Researcher: The target is the dinitrogenase iron-molybdenum cofactor biosynthesis protein from Malaciobacter, possibly one domain of it: MKIVFTAINKSEDSLIDSRFGRASVLVVYDEDTKTKEFISNDESEGMSQGAGLQTAQKVLKINPDMIIIANAIGYKTLDVIKQTDIKVYIGAIDMTIDEAYKAFKNNKLKLQN

The starting nanobody, numbered sequentially along its chain, is: QVQLVESVGGLVQPGDSLRLSCAASGPRVRFLVMAWFRQVPGKEREFVSHIDEDGNAKYADSVEGRFTISRDSAKRTVYLQMNTLAPEDTAAYYCAAALSDDDDQSEPQAYNSWGQGTLVTVSS

In silico complex, binder last:
Amino acid sequence: MKIVFTAINKSEDSLIDSRFGRASVLVVYDEDTKTKEFISNDESEGMSQGAGLQTAQKVLKINPDMIIIANAIGYKTLDVIKQTDIKVYIGAIDMTIDEAYKAFKNNKLKLQN
Amino acid sequence: QVQLVESVGGLVQPGDSLRLSCAASGPRVRFLVMAWFRQVPGKEREFVSHIDEDGNAKYADSVEGRFTISRDSAKRTVYLQMNTLAPEDTAAYYCAAALSDDDDQSEPQAYNSWGQGTLVTVSS
Repeated sequence: MKIVFTAINKSEDSLIDSRFGRASVLVVYDEDTKTKEFISNDESEGMSQGAGLQTAQKVLKINPDMIIIANAIGYKTLDVIKQTDIKVYIGAIDMTIDEAYKAFKNNKLKLQN
Repeated sequence: QVQLVESVGGLVQPGDSLRLSCAASGPRVRFLVMAWFRQVPGKEREFVSHIDEDGNAKYADSVEGRFTISRDSAKRTVYLQMNTLAPEDTAAYYCAAALSDDDDQSEPQAYNSWGQGTLVTVSS
């Protein structure tokens, strides 16, 4: 399974970023290989508007099975993701990437879509 | 569920100042944006101001320079300082809070939680 997280930096112990569109880093985790790729999101982070849609387009290109984040995605941005099979799990507030993954496995997160 | 509760508004004279507050109660949820809207009876709800977690504020043209929005994340509270009030500022003022900053935050649809509203009357 391929999972995208939002993170505040590129460290393995980063916290989940509370923002989706303006998240500092996108983390792509491959569950089969157990490898993480850290992708800078600086371009979207600095936008005055449209950050949600631009980050959503990056996520669509990655084509993960799911996104795990802290806060909800905005309604216009969510409409784009709804056109796919990508699941959005929310509630990873004040968690590291590993804690958010464990919270998902323990059914502690909520599906937005 | 999270509830937003506005302070009591008031009846004031033109040129007066008034400060509104709005506090969140209930489950601990992180709001990325807090905002004020207002509504005159018979009209659509109008954007007044919003503020993000970093203190970046935006204002409707009609209030810029007279109103100041601020927030205290520790108290889960947003404030609206209203200076140089005029009769056209008479409205019900609504506090709003959003879980996301992805969308246009001047639109009511961007907000997940709403207060009941508080009446501000500026005498003519």

Modeller: Every structure and outcome here is a computed prediction, not a measurement.

Researcher: The first mutant has tyrosine in place of the binder's Val29, a CDR1 residue with no steady target contact. Is it worse at binding?

Modeller: No, it is predicted to be about equivalent, so the starting design remains the baseline. The ring only grazes the target's Ile93, while the binder's Leu32 loses contact with the target's Ser18.

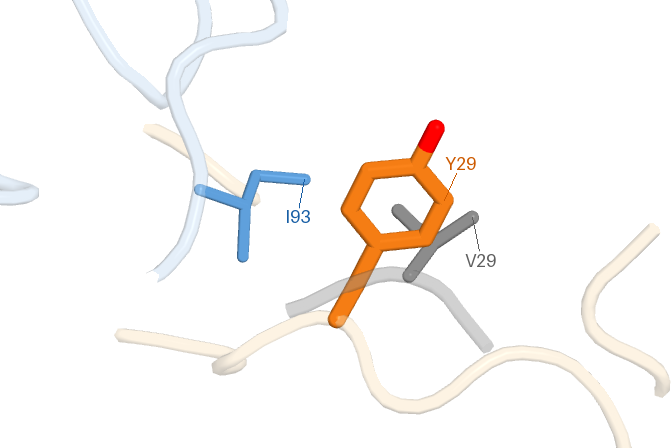
Tyrosine in place of Val29 near Ile93, with the old side chain gray, the new one orange and target residues blue. Each close-up shows one of several predicted models, with close polar atoms joined by dashes; the text follows the consensus of the predictions, so the two can differ.

Researcher: Leu99 in CDR3 hydrogen-bonds through its backbone to the target's Asn71. Does isoleucine there make a better binder?

Modeller: No, a poorer one in the prediction, with no reliable placement on the target. This swap keeps the backbone groups, so the contacts don't explain the drop.

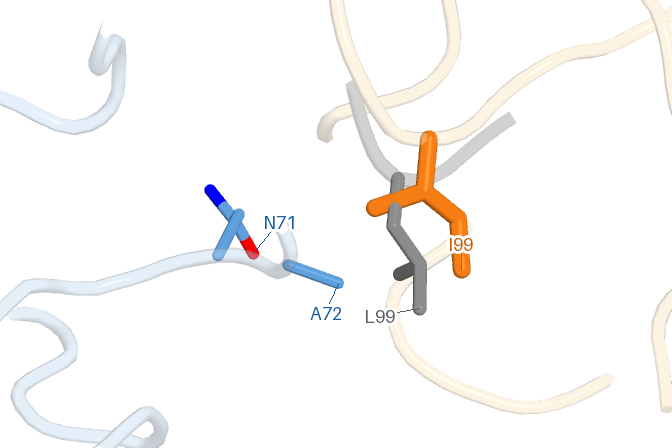
Isoleucine in place of Leu99, with the target's Asn71 and Ala72.

Researcher: Asp102 in CDR3 lies against the target's Phe20, Gly52 and Gly74, and hydrogen-bonds to the backbone of Gly21 and Gly74. Does leucine in its place make the binder less effective?

Modeller: Yes, predicted binding is far weaker, and the pose is uncertain. Glycines leave backbone amides accessible to a carboxylate, and leucine probably covers them without satisfying them.

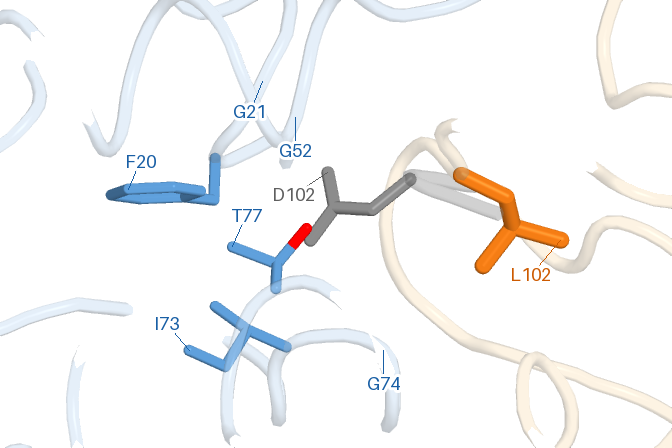
Leucine in place of Asp102, with target residues including Phe20, Gly21, Gly52 and Gly74.

Researcher: Its neighbour Asp101 makes a salt bridge and a backbone hydrogen bond with the target's Arg22. Is phenylalanine there worse?

Modeller: Yes, far worse in the model, with no dependable pose. Losing the negative charge opposite Arg22 is the likely cost.

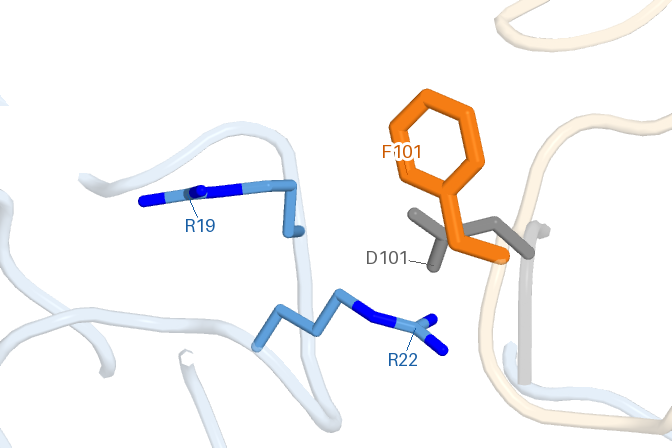
Phenylalanine in place of Asp101, with the target's Arg19 and Arg22.

Researcher: Glu53 in CDR2 has no lasting target contact. Is the mutant with phenylalanine there a better binder?

Modeller: No, it is predicted to be poorer, and its placement is unclear. No direct contact accounts for that.

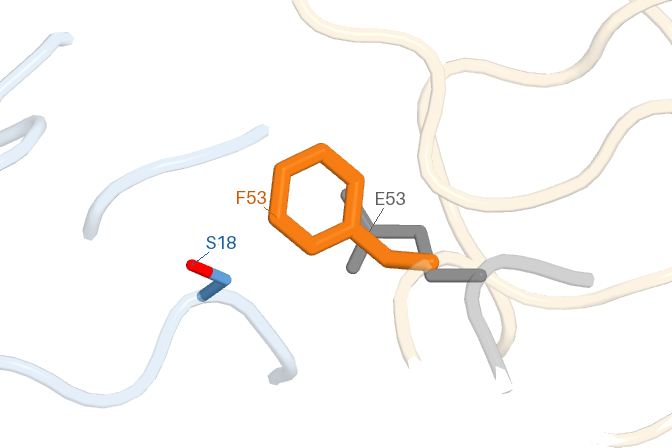
Phenylalanine in place of Glu53, with the target's Ser18.

Researcher: Phe31 in CDR1 has no steady target contact either. Does leucine in its place render the binder less effective?

Modeller: No, it is predicted to be far more effective, and it becomes the baseline. Leu31 makes no steady contact itself, but nearby Val29 now rests against the target's Ile93. The smaller side chain may let CDR1 settle differently.

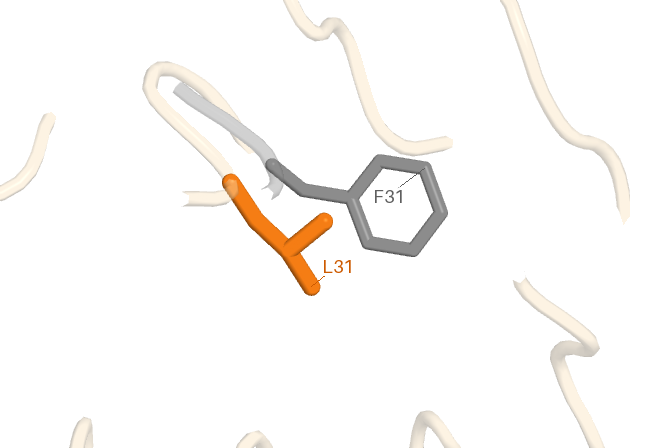
Leucine in place of Phe31, with no target residue close enough to draw.

Researcher: With Leu31 present, take isoleucine in place of Leu99, whose backbone bonds to Asn71. Is that worse than the baseline?

Modeller: No, the computed binding is about the same, so Leu99 stays. Isoleucine keeps the bond and leans on the target's Asn71 and Ala72, while Leu32 slips off Ser18. The gain and loss may cancel.

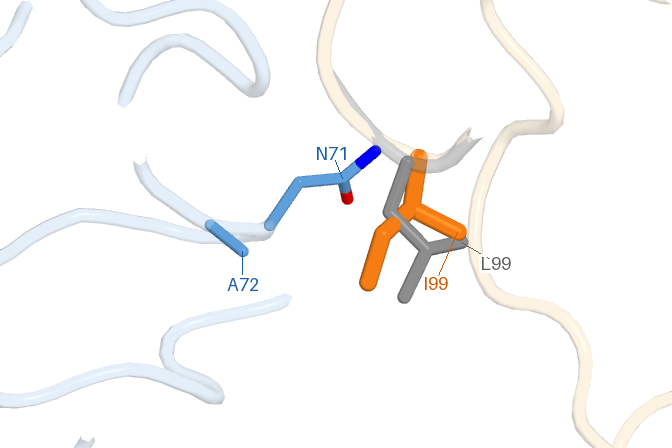
Isoleucine in place of Leu99, beside the target's Asn71 and Ala72.

Researcher: Val29 now touches the target's Asn71 and Ile93. Does tyrosine in its place give a better binder on this baseline?

Modeller: Yes, it is predicted to be better, and it joins Leu31 in the baseline. The ring spreads across the target's Ala70, Asn71, Gly91 and Ile93, and Leu99 now packs against Asn71. That seems to outweigh losing the binder's Arg30 hydrogen bond to Ser18 and Leu32's packing on Ser18 and Arg19. The same swap was neutral beside Phe31, so Leu31 probably helps the ring reach this patch.

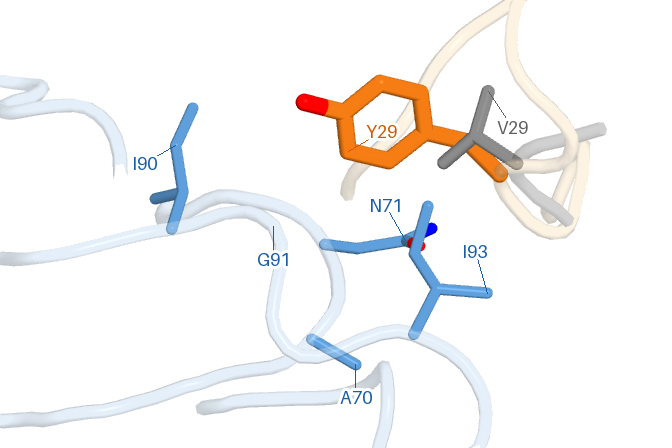
Tyrosine in place of Val29, with the target's Ala70, Asn71, Ile90, Gly91 and Ile93.

Researcher: Ser100 in CDR3 hydrogen-bonds to the backbone of the target's Gly74. Does threonine there make the binder less effective?

Modeller: Yes, the model expects weaker binding. Threonine presses on the target's Ala72, Ile73 and Gly74 without making that bond. Asp102 also loses its bond to Gly21 and its packing on Gly74, so the extra methyl probably crowds a tight spot.

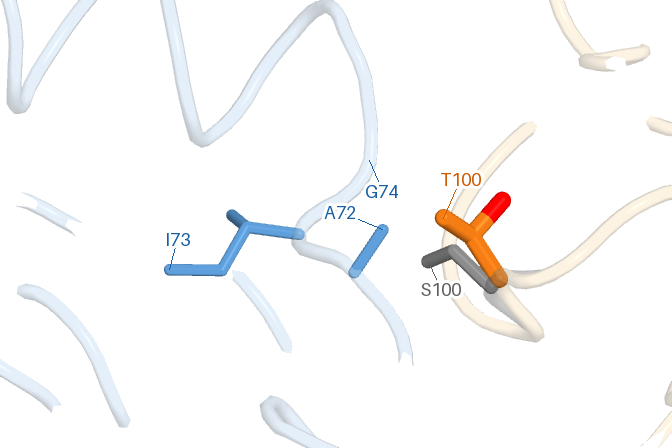
Threonine in place of Ser100, with the target's Ala72, Ile73 and Gly74.

Researcher: Arg28 in CDR1 only brushes the target's Ile93. Is the mutant with asparagine there worse?

Modeller: No, it is predicted to be about equivalent, and Arg28 stays. Asparagine grazes the target's Ile93 and Asp94, while Tyr29 loses touch with Ala70. The positive charge seems dispensable.

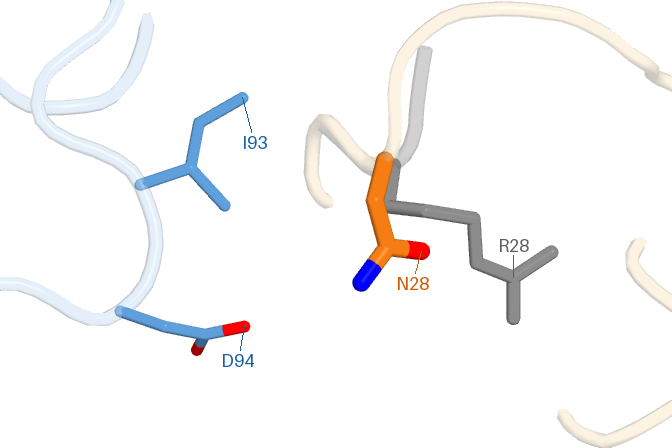
Asparagine in place of Arg28, with the target's Ile93 and Asp94.

Researcher: Does leucine in place of that same Arg28 give a better binder?

Modeller: No, a far poorer one by prediction, with no trustworthy pose. So faint a contact doesn't explain this. Since asparagine is tolerated, the position may need a polar side chain.

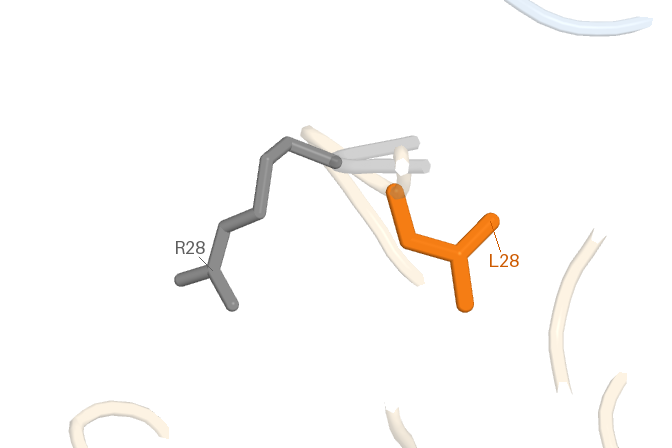
Leucine in place of Arg28, laid onto the baseline pose, with no target residue close enough to draw.

Researcher: Does histidine in place of Asp101, the salt-bridge partner of Arg22, render the binder less effective?

Modeller: Yes, less effective in the prediction. Histidine keeps the backbone bond, hydrogen-bonds to Arg22, and lies against the target's Arg19 and Arg22. These contacts apparently cannot replace the charge pairing.

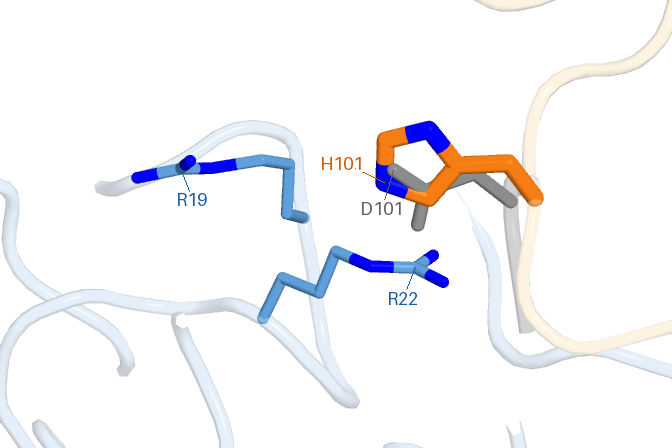
Histidine in place of Asp101, with the target's Arg19 and Arg22.

Researcher: Gln109 in CDR3 rests on the target's Tyr75. Is phenylalanine there worse?

Modeller: No, predicted binding is about level, so Gln109 stays. The ring touches both Tyr75 and the target's Lys76, but the extra contact seems to add little.

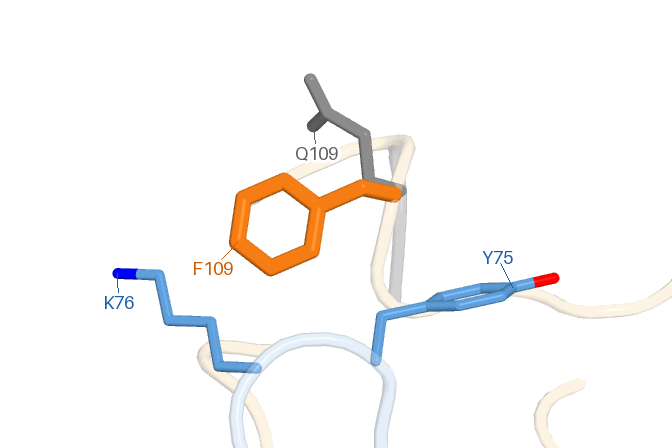
Phenylalanine in place of Gln109, with the target's Tyr75 and Lys76.

Researcher: With Tyr29 present, Leu99 both bonds to Asn71 and packs against it. Does isoleucine there now make a better binder?

Modeller: No, they are on par in the model, and Leu99 stays. Isoleucine keeps those contacts and adds Ala72. Once Leu31 is present, either side chain seems to serve.

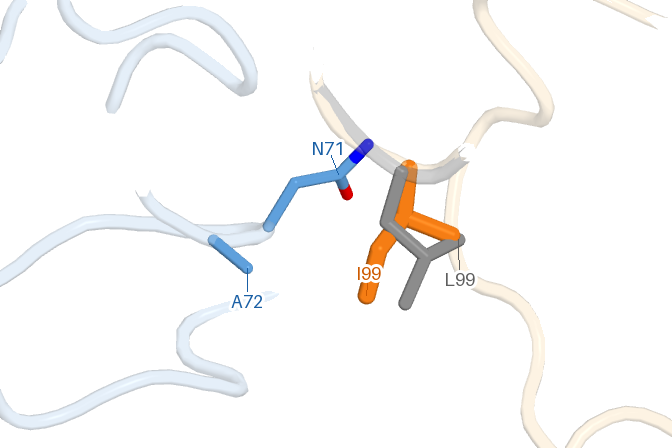
Isoleucine in place of Leu99, next to the target's Asn71 and Ala72.

Researcher: Leu32 in CDR1 now only skims the target's Ser18, Arg19 and Asn71. Does alanine there make the binder less effective?

Modeller: Yes, predicted binding is far weaker. Alanine makes no steady contact, and CDR3 loses Asp101's backbone bond to Arg22 and Asp102's bonds to Gly21 and Gly74. Asp102 pairs with Arg22 and bonds to Gly52's backbone instead, and Arg30 regains its Ser18 bond, without making up the loss. Leucine's bulk may help hold the loops in position.

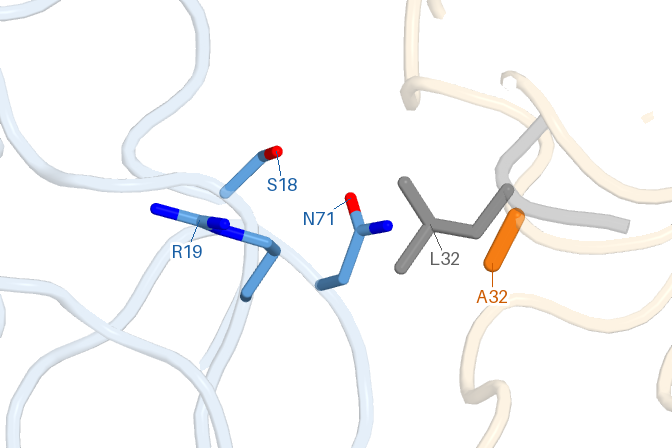
Alanine in place of Leu32, with the target's Ser18, Arg19 and Asn71.

Researcher: Arg30 in CDR1 lies on Ser18, bonds through its backbone to Asn71, and sits near the target's like-charged Arg19. Is asparagine there worse?

Modeller: Yes, it is predicted to be far worse, with no confident placement. The long side chain's packing may matter more than any repulsion from Arg19.

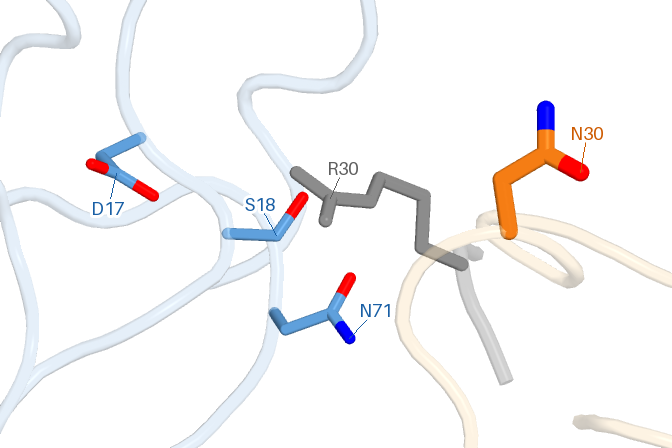
Asparagine in place of Arg30, laid onto the baseline pose, with the target's Asp17, Ser18 and Asn71.

Researcher: Does lysine in place of Asp101, which pairs with Arg22, give a better binder?

Modeller: No, the prediction is far poorer. Lysine hardly reaches Arg22, probably because like charges repel. Asp102 takes over the salt bridge and loses its hold on Gly21 and Gly74.

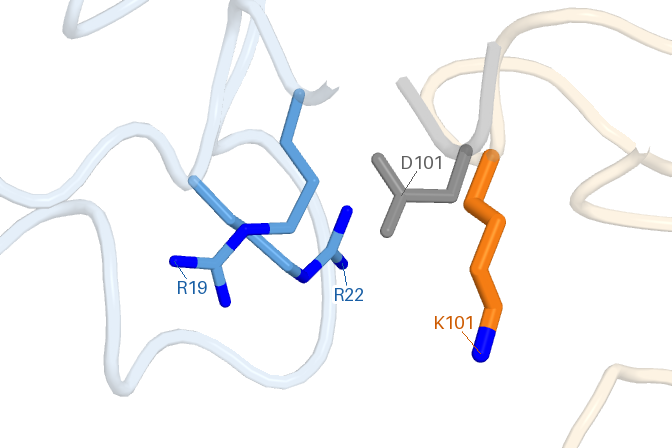
Lysine in place of Asp101, with the target's Arg19 and Arg22.

Researcher: Which design is best overall?

Modeller: The one with leucine in place of Phe31 and tyrosine in place of Val29. It is predicted to bind far better than the start, with moderate confidence in its interface: QVQLVESVGGLVQPGDSLRLSCAASGPRYRLLVMAWFRQVPGKEREFVSHIDEDGNAKYADSVEGRFTISRDSAKRTVYLQMNTLAPEDTAAYYCAAALSDDDDQSEPQAYNSWGQGTLVTVSS

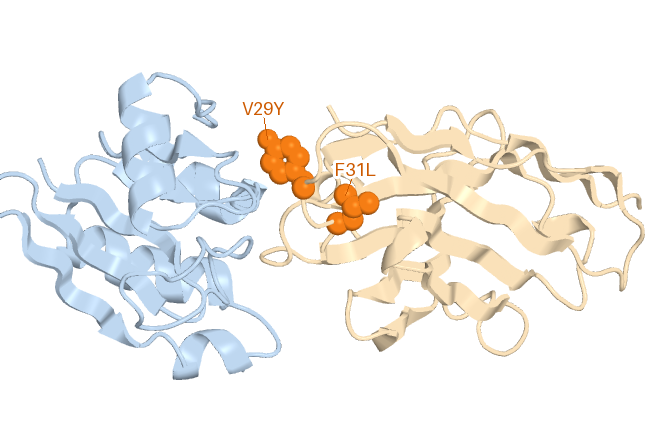
The final complex, with the target pale blue, the binder pale orange and the changed side chains as orange spheres.

Researcher: What does this target want from a binder?

Modeller: The predictions favor small polar and acidic residues in CDR3: Ser100 bonding to the target's Gly74 backbone, Asp101 paired with Arg22, and Asp102 bonding to the backbone at Gly21 and Gly74. The binder's Asp103, never swapped, also bonds to the backbone of the target's Tyr75 and Lys76. Position 99 bonds to Asn71 through its own backbone and accepts leucine or isoleucine once Leu31 is present, while glutamine or phenylalanine at 109 can rest on Tyr75.

In CDR1, they favor leucine at 31, together with tyrosine at 29 covering the target's patch from Ala70 to Ile93. They also favor keeping Arg30, Leu32 and a polar residue at 28.

They disfavor removing the charge at 101 or 102, adding a methyl at 100, shortening 30 or 32, and placing a hydrophobic side chain at 28 or 53. Residues that hardly touch the target can still change predicted binding greatly, so a swap is best judged alongside its neighbours.